Substitutions in a nanobody against an SCP2 domain-containing protein

The target is an SCP2 domain-containing protein from a Planctomycetota bacterium: MSDDLAAAFADLQSRYKPNVLDQELSFYFSLGDDPGQKWTARLTPEAMEFSRGKTEGCDVFLKTDEDLFLQLIRGQYKPSMMDFMSGKISSNDPLKLTLLKDCFSR

The starting nanobody, numbered sequentially like the target, is: QVQLQESGGGLVQTGGSLRLSCKASGRFFRYFAMAWSRQAPGKQREFVASIRAVDDKTYYSGSVKGRFTVSRDNAKETVYLQMNDLKPEDSAVYYCAATFDLFFDGPGDDYDYWGRGTQVTVSS

Predicted starting complex, target first:
């Protein structure tokens, strides 16, 4: 499970588009019930960095289970407003997911 | 669960201007990319303009670029279409549409919610 997530973040990093963002944007991911499934990503105009664990003061959090997260970043899961209302996927700033999507090549 | 109501259509002379409004009902307006499409008789519905929620980035069809301006007011839950330098070929029913911002991929007709439309008629 964590091997799949590490590979997914490395894949995202390899597809990162520089100069799409004009400021840093940081994300905290809580992916499932396992406390070890917490991840931080820092997106800058130059690059993406990621690590296990929570970093204080991230701009955006995203909470969902691991399988849905993998489907989301692969374009296989299309969240509905009901999914956000029910907590199947949750975020303090769902709009920033659009910016996240902008940053990665297909 | 989102209802869209267009207004502001009517009859206008070539070269004139109109401003369309689309009022949304529902507490999730700020999460939606908003769009305008139009359909003239005997033609397929076509994309006109859109604005996404995260950063207000706008997109226009080539036929209206430079003449039409889309904008939004989240406090009023309203999207606008300012139409300048109108031509007879702009005559159509104009529809307001919405989809969740994350699904927005630019121009197209894959929107979750649609209004009932407002008629714009441009006389020569």
């Amino acid at each position: 499970m964590s091997d799949d997530l590490a590979a997914a973040f490395a894949d995202l990093q390899s597809r990162y588009k520089p100069n799409v963002l004009d400021q840093e944007l940081s994300f905290y991911f809580s992916l499932g019930d396992d406390p070890g499934q917490k991840w931080t990503a820092r997106l800058t105009p130059e690059a993406m960095e990621f690590s296990r664990g929570k970093t204080e003061g991230c701009d955006v959090f995203l909470k969902t289970d691991e399988d849905l997260f993998l489907q989301l970043i692969r374009g296989q899961y299309k969240p509905s407003m009901m999914d956000f209302m029910s907590g199947k996927i949750s975020s303090n700033d769902p709009l920033k997911l659009t910016l996240l999507k902008d940053c990665f090549s297909r | 669960q989102v209802q869209l109501q267009e207004s502001g259509g009517g009859l206008v002379q070539t070269g004139g201007s109109l401003r369309l409004s689309c009022k949304a009902s529902g507490r999730f307006f700020r999460y939606f990319a908003m769009a305008w499409s139009r359909q003239a008789p005997g033609k397929q519905r076509e994309f006109v303009a859109s604005i996404r929620a995260v950063d207000d980035k706008t997109y226009y069809s080539g036929s209206v670029k430079g003449r039409f301006t889309v904008s939004r007011d989240n406090a009023k839950e309203t999207v606008y279409l300012q139409m300048n330098d109108l031509k007879p070929e702009d005559s159509a029913v104009y529809y307001c549409a919405a989809t969740f911002d994350l699904f927005f991929d630019g121009p197209g007709d894959d929107y979750d919610y649609w209004g009932r439309g407002t008629q714009v008629t441009v006389s020569s």

All structures and binding effects here are model predictions, and experiments might show something different.

Variant 1. Predicted affinity goes down when the starting binder takes Tyr31Phe, Ala53Thr, Leu102Gly and Phe103Leu. Originally, Tyr31 in CDR1 and Ala53 in CDR2 both touch target Leu95, while CDR3's Leu102 and Phe103 meet target Pro79. Glycine removes a hydrophobic side chain, a plausible cost, but the variant has no reliable pose to examine. The starting sequence remains the working design.

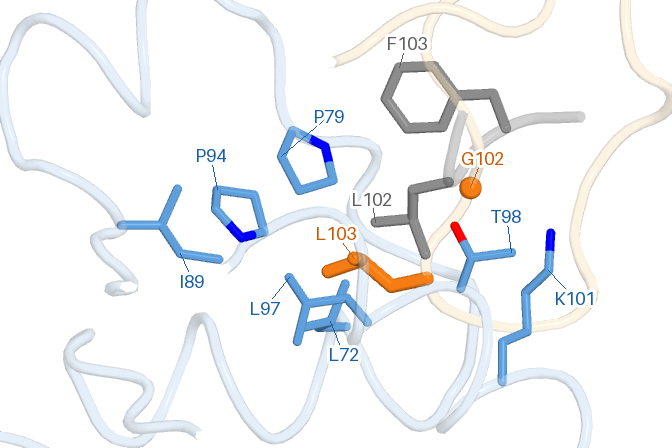
Phe103Leu and Leu102Gly, laid onto the earlier pose near target Pro79, Leu97 and Lys101, with old side chains gray, new ones orange and target residues blue. The close-ups each come from a single predicted structure, whose polar contacts are dashed; the description keeps to bonds found in a majority of the models.

Variant 2. With Phe28Tyr, Tyr31Glu, Asp55Tyr and Asp105Val in place, predicted binding falls sharply, and no dependable pose emerges. Glutamate puts a charge where the binder's Tyr31 lies against nonpolar target Met81, Pro94 and Leu95. Valine cannot keep Asp105's salt bridge to target Lys101. Either could contribute, and the set is dropped.

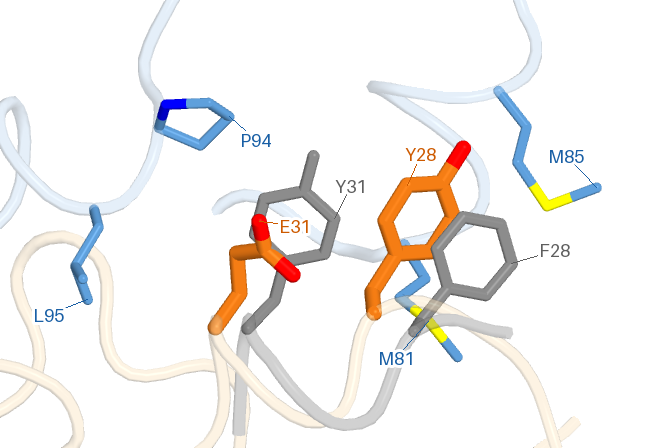
Tyr31Glu and Phe28Tyr with target Met81, Met85, Pro94 and Leu95.

Variant 3. Once Phe103Trp and Phe104Asp are introduced, the binder is expected to hold the target more loosely. Its Phe103 rests on target Lys78 and Pro79, and Phe104 hydrogen-bonds to target Lys101 through backbone. A larger ring or a new charge might unsettle CDR3, but the pose is too uncertain to tell. Neither is kept.

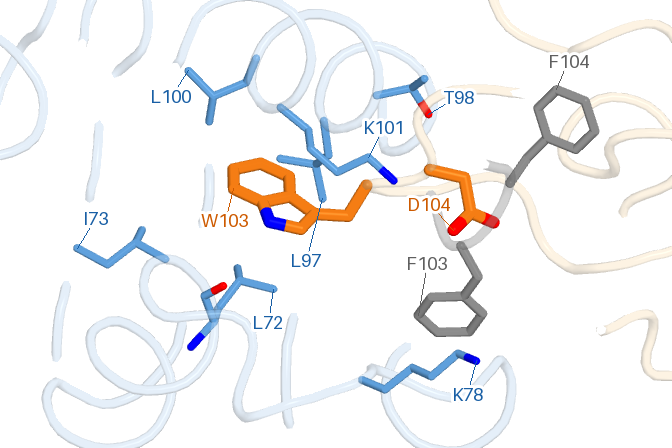
Phe103Trp and Phe104Asp, laid onto the earlier pose near target Leu72, Lys78 and Lys101.

Variant 4. Predicted affinity for the Phe100Leu and Phe103Leu variant goes up. Where the binder's Phe100 lay against target Met81 and Phe84, Leu100 touches Met81 and Met82 and forms a backbone-to-backbone hydrogen bond with Met81. Leu103 keeps target Pro79 and gains Lys101. The binder's Leu102 adds a backbone-to-backbone bond to target Pro79, although Asp101 loses its bond to target Thr98. Smaller side chains may let CDR3 approach the target's backbone more closely. The pair enters the working design.

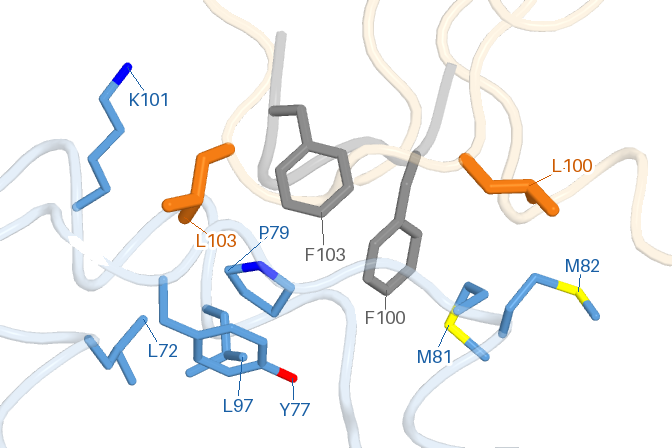
Phe103Leu and Phe100Leu with target Pro79, Met81, Met82 and Lys101.

Variant 5. With Phe28Leu, Leu102His, Leu103Lys and Phe104Asn in place, modelled binding falls steeply, leaving no trustworthy pose. The binder's Leu102 sits among target Pro79, Met81, Phe84, Pro94 and Leu95, nonpolar surroundings that may suit histidine poorly. Lysine at 103 could also repel target Lys101. The working design stands.

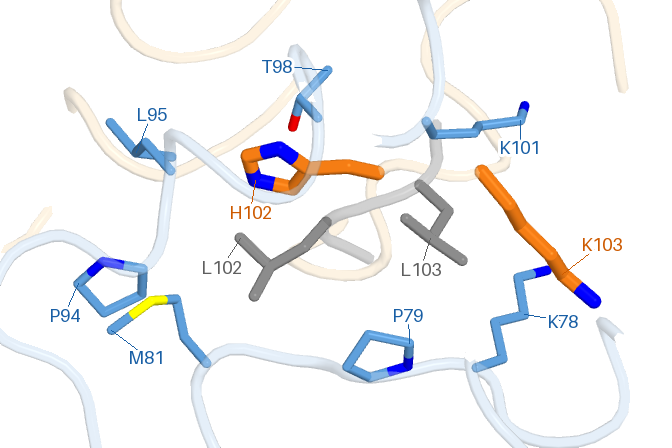
Leu102His and Leu103Lys, laid onto the earlier pose near target Pro79, Met81 and Lys101.

Variant 6. Given Arg30Phe and Arg52Asn, the binder is predicted to bind far more loosely, and it cannot be placed reliably. Its Arg30 only grazes target Leu95, but Arg52 in CDR2 leans on target Thr98 and forms a salt bridge with target Asp102. Short, neutral asparagine cannot supply that bridge, which is the likelier problem. Both substitutions are discarded.

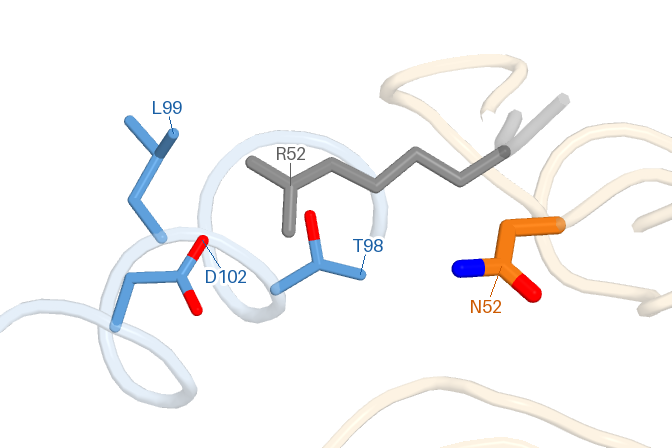
Arg52Asn with target Thr98, Leu99 and Asp102.

Variant 7. Predicted affinity for the Phe28Met variant stays about the same. Methionine lies against target Met85 just as phenylalanine does, suggesting that this CDR1 contact does not require a ring. The working design retains Phe28.

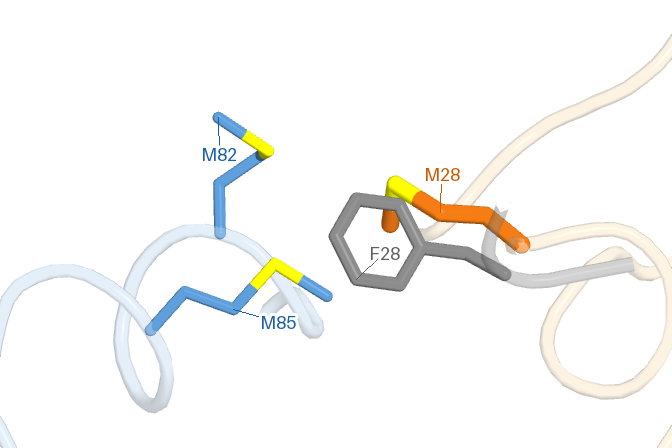
Phe28Met with target Met82 and Met85.

Variant 8. With Phe28His, Asp55Glu, Asp101Lys and Leu102Ile in place, computed binding falls a long way. The binder's Asp55 and Asp101 only brush the target, whereas Phe28 covers target Met85 and Leu102 is surrounded by target side chains. Polarity at 28, a reversed charge at 101 or altered branching at 102 might matter, but no credible pose is available to separate them. None is retained.

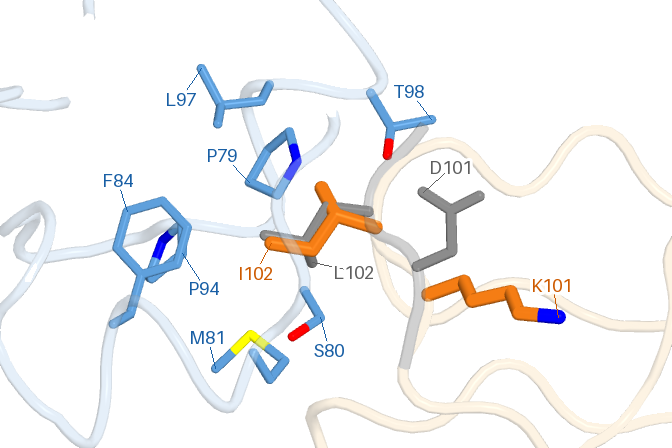
Leu102Ile and Asp101Lys with target Pro79, Ser80, Met81 and Phe84.

Variant 9. Once Arg52Ser and Leu100Gly are made, the binder is expected to bind much more loosely, with no settled pose. Serine cannot form the salt bridge to target Asp102. Glycine removes the side chain lying on target Met81 and Met82 and may make CDR3 floppier. Either loss could account for the result, and the working design is unchanged.

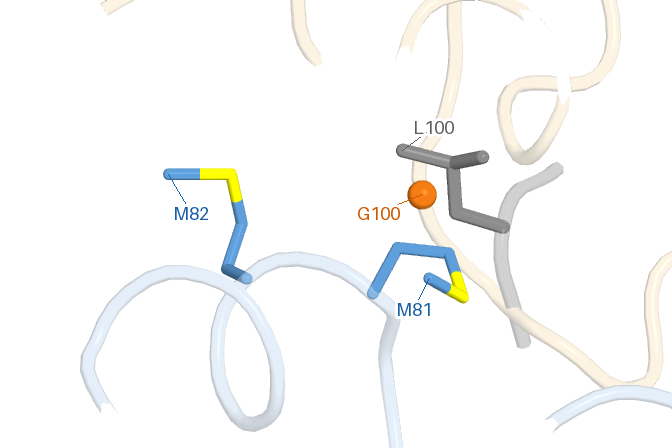
Leu100Gly with target Met81 and Met82.

Variant 10. Predicted affinity for the Leu102Val variant stays roughly level. Valine preserves the backbone hydrogen bonds to target Pro79 and Thr98 and still touches Met81 and Phe84. It trades target Pro94 and Leu95 for Leu97, so a smaller hydrophobic side chain apparently suffices here. The working design keeps leucine.

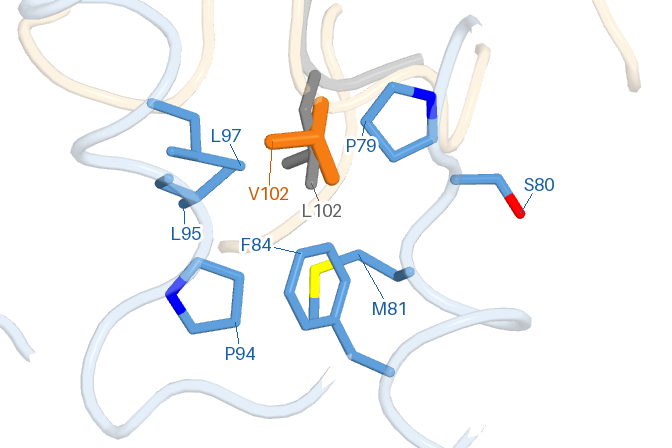
Leu102Val with target Pro79, Phe84, Pro94, Leu95 and Leu97.

Variant 11. With Leu103Tyr in place, predicted binding falls sharply. The binder's Leu103 fits against target Pro79 and Lys101, while the tyrosine variant has no reliable pose. The starting design accommodates phenylalanine here, so the added hydroxyl may be at fault, perhaps by being buried without a partner. Leucine stays.

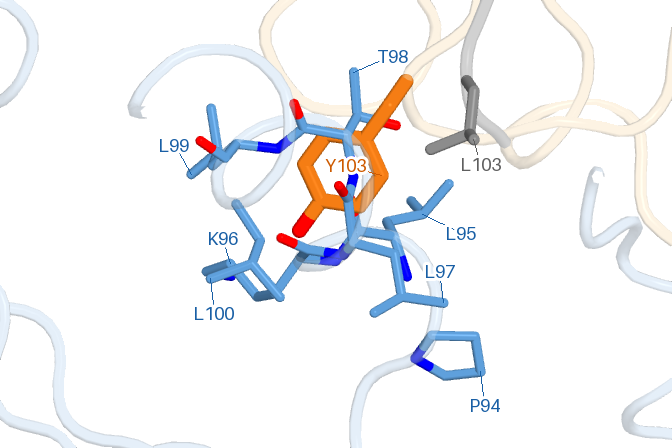
Leu103Tyr, laid onto the earlier pose near target Leu97, Thr98 and Leu100.

Variant 12. Carrying Tyr31Asp and Leu100Ile, the binder is predicted to bind more loosely. Its Tyr31 covers target Met81 and Leu95, whereas the short, charged aspartate hardly reaches Pro94 and Leu95. Ile100 touches target Phe84 instead of Met81 and Met82, and the backbone-to-backbone bonds to target Met81 and Pro79 both disappear. The binder's Asp101 regains its bond to target Thr98, evidently too little compensation. The pair is set aside.

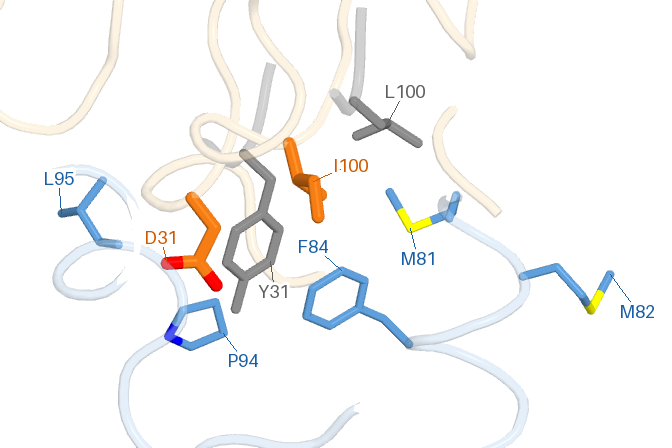
Leu100Ile and Tyr31Asp with target Met81, Met82, Phe84 and Leu95.

Variant 13. Predicted affinity for the Tyr31Leu, Arg52His, Asp55Met and Leu102Tyr variant goes far down, and its placement is uncertain. Histidine is short and mostly neutral, a poor substitute in the salt bridge to target Asp102. Tyrosine also brings a hydroxyl toward the nonpolar patch around target Phe84. The individual effects are unresolved, and nothing is carried forward.

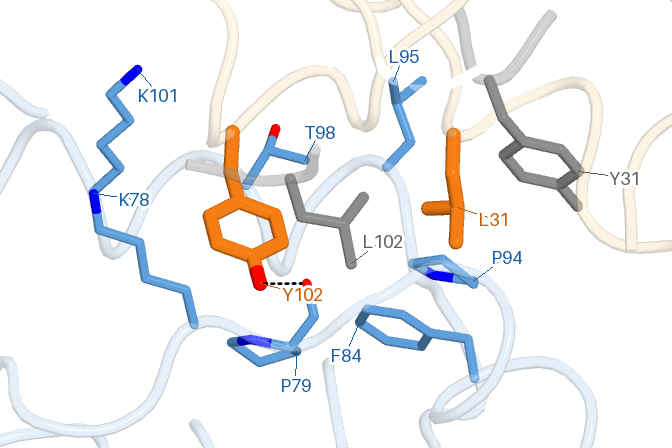
Leu102Tyr and Tyr31Leu with target Pro79, Phe84, Pro94 and Leu95.

Variant 14. With Leu102Phe in place, predicted binding rises. The pose shifts, and the ring lies against target Pro79, Phe84, Leu97 and Thr98, giving up leucine's contacts with Ser80, Met81, Pro94 and Leu95. Backbone bonds from this position now go to target Thr98 and Lys101, while CDR3 loses those to Pro79 and Met81. In CDR1, Phe28 gains target Met81 and Tyr31 gains Pro94. The benefit may come from this overall reseating as much as from the ring itself. Phe102 joins the working design.

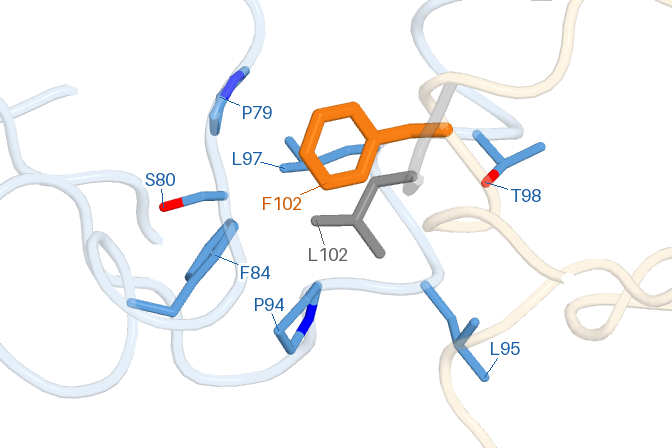
Leu102Phe with target Pro79, Phe84, Leu97 and Thr98.

Variant 15. Once Asp101Arg is introduced, the binder is expected to bind far more loosely. In the current pose, its Asp101 touches target Leu95 and Thr98 and hydrogen-bonds to Thr98. A long, positive side chain may not fit this particular arrangement, though the variant gives no dependable pose to confirm that. The working design keeps aspartate.

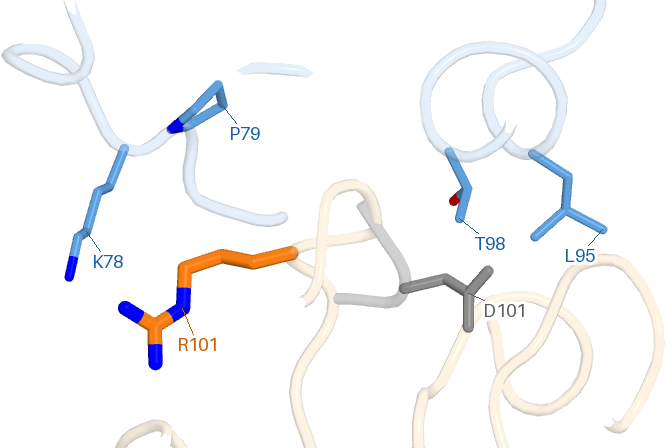
Asp101Arg, laid onto the earlier pose near target Lys78, Pro79, Leu95 and Thr98.

Variant 16. Predicted affinity for the Leu103Phe variant goes down. Leucine touches target Lys78 and Pro79, and phenylalanine extends that to Leu72, Leu97 and Lys101. However, the binder's Phe28 loses target Met81, Tyr31 loses Pro94, and Leu100 loses Ser80. Neighboring rings at binder positions 102 and 103 may enlarge the local contact at the expense of the wider fit. The substitution is not kept.

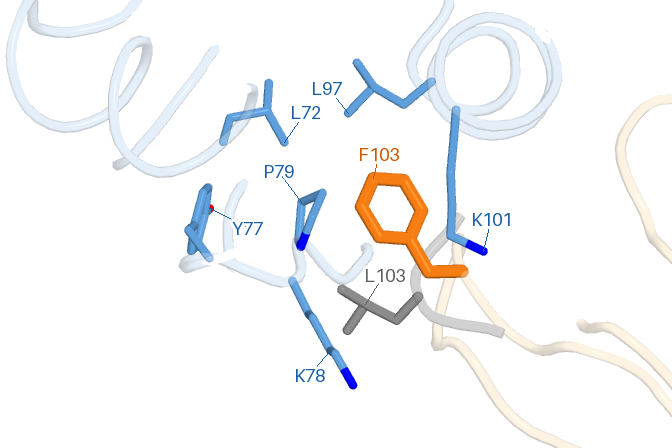
Leu103Phe with target Leu72, Lys78, Pro79, Leu97 and Lys101.

Variant 17. With Phe28Met, Asp101Arg, Phe102Leu and Leu103Phe in place, predicted binding rises. The pose shifts again, and the binder's Leu100 and Leu102 recover their backbone-to-backbone bonds to target Met81 and Pro79. Phe103 reaches target Leu72, Leu97 and Lys101, while Met28 keeps Met85 but not Met81. Arg101 merely skims target Pro79 and Ser80, far less contact than aspartate makes. Asp101Arg and Leu103Phe each lower predicted affinity alone, so their effects appear to depend on their neighbors. Leucine at 102 may make room for both, but no single substitution can be credited. The whole set enters the working design.

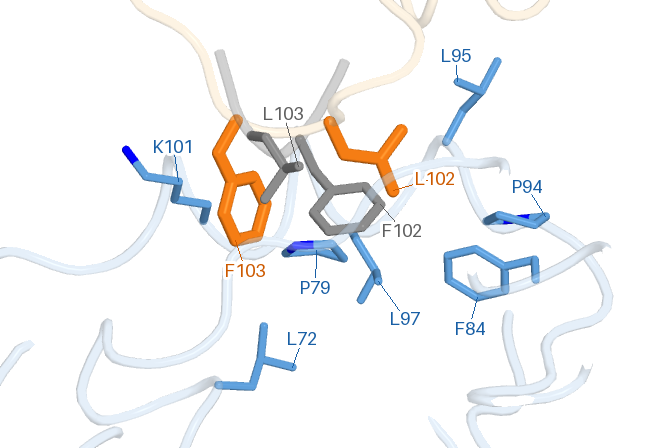
Phe102Leu and Leu103Phe with target Leu72, Pro79, Phe84, Leu97 and Lys101.

Variant 18. Given Tyr31Arg and Leu102Gly, the binder is predicted to bind much more loosely, and no convincing pose remains. Arginine brings a charge to the contact with target Met81 and Leu95. Glycine probably leaves a gap among target Pro79, Met81, Phe84, Leu95 and Leu97. Both are rejected.

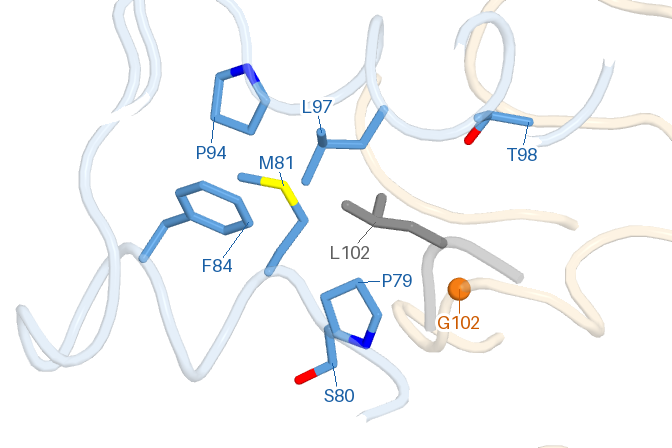
Leu102Gly, laid onto the earlier pose near target Pro79, Met81, Phe84 and Leu97.

Variant 19. Predicted affinity for the Arg30Asp, Tyr31Phe, Leu100His and Leu102Trp variant goes down steeply. Histidine adds polarity where the binder's Leu100 meets target Met81 and Met82, and tryptophan may be too bulky beside its Phe103. Without a reliable pose these remain conjectures, and the working design stands.

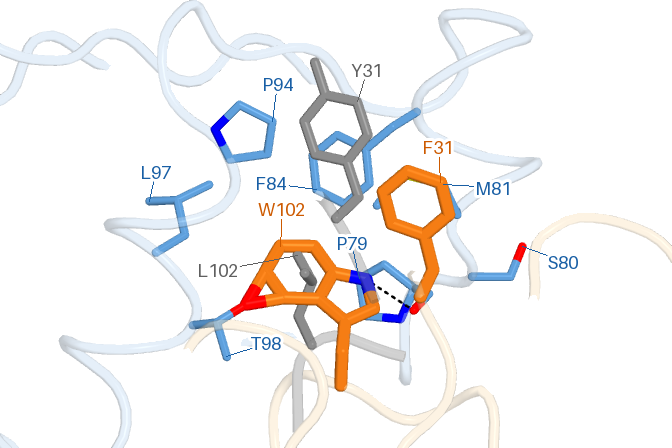
Leu102Trp and Tyr31Phe with target Pro79, Met81, Phe84 and Pro94.

The best design overall is variant 17: QVQLQESGGGLVQTGGSLRLSCKASGRMFRYFAMAWSRQAPGKQREFVASIRAVDDKTYYSGSVKGRFTVSRDNAKETVYLQMNDLKPEDSAVYYCAATLRLFFDGPGDDYDYWGRGTQVTVSS

It differs from the start by Phe28Met, Phe100Leu and Asp101Arg. Its predicted binding is far stronger, and confidence in its modelled interface is moderate.

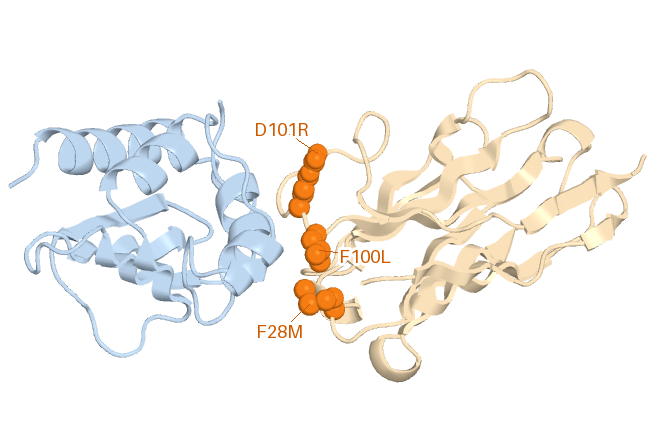
The final complex, with the target pale blue, the binder pale orange and side chains that differ from the start as orange spheres.

The predictions favor a hydrophobic CDR3 against the target surface formed by Pro79, Met81, Phe84, Leu95 and Leu97. They favor leucine at binder position 100 and leucine beside phenylalanine at 102 and 103, with backbone hydrogen bonds to target Pro79, Met81 and Thr98. Valine or phenylalanine can also serve at 102 when 103 is leucine. Around this core, the favored binder has methionine or phenylalanine at 28 against target Met85, Tyr31 against target Met81 and Leu95, and Ala53 and Val54 against target Leu95. Its Arg52 supplies a salt bridge to target Asp102.

The predictions disfavor tyrosine at binder position 103, and both arginine at 101 and phenylalanine at 103 when added singly beside Phe102. They also argue against replacing Arg52, putting a charge at 31, or using glycine or polar residues at 100 and 102, although that evidence comes only from combined substitutions. Above all, they favor choosing binder positions 100 to 103 together, because a side chain that lowers predicted affinity in one setting can belong to the best design in another.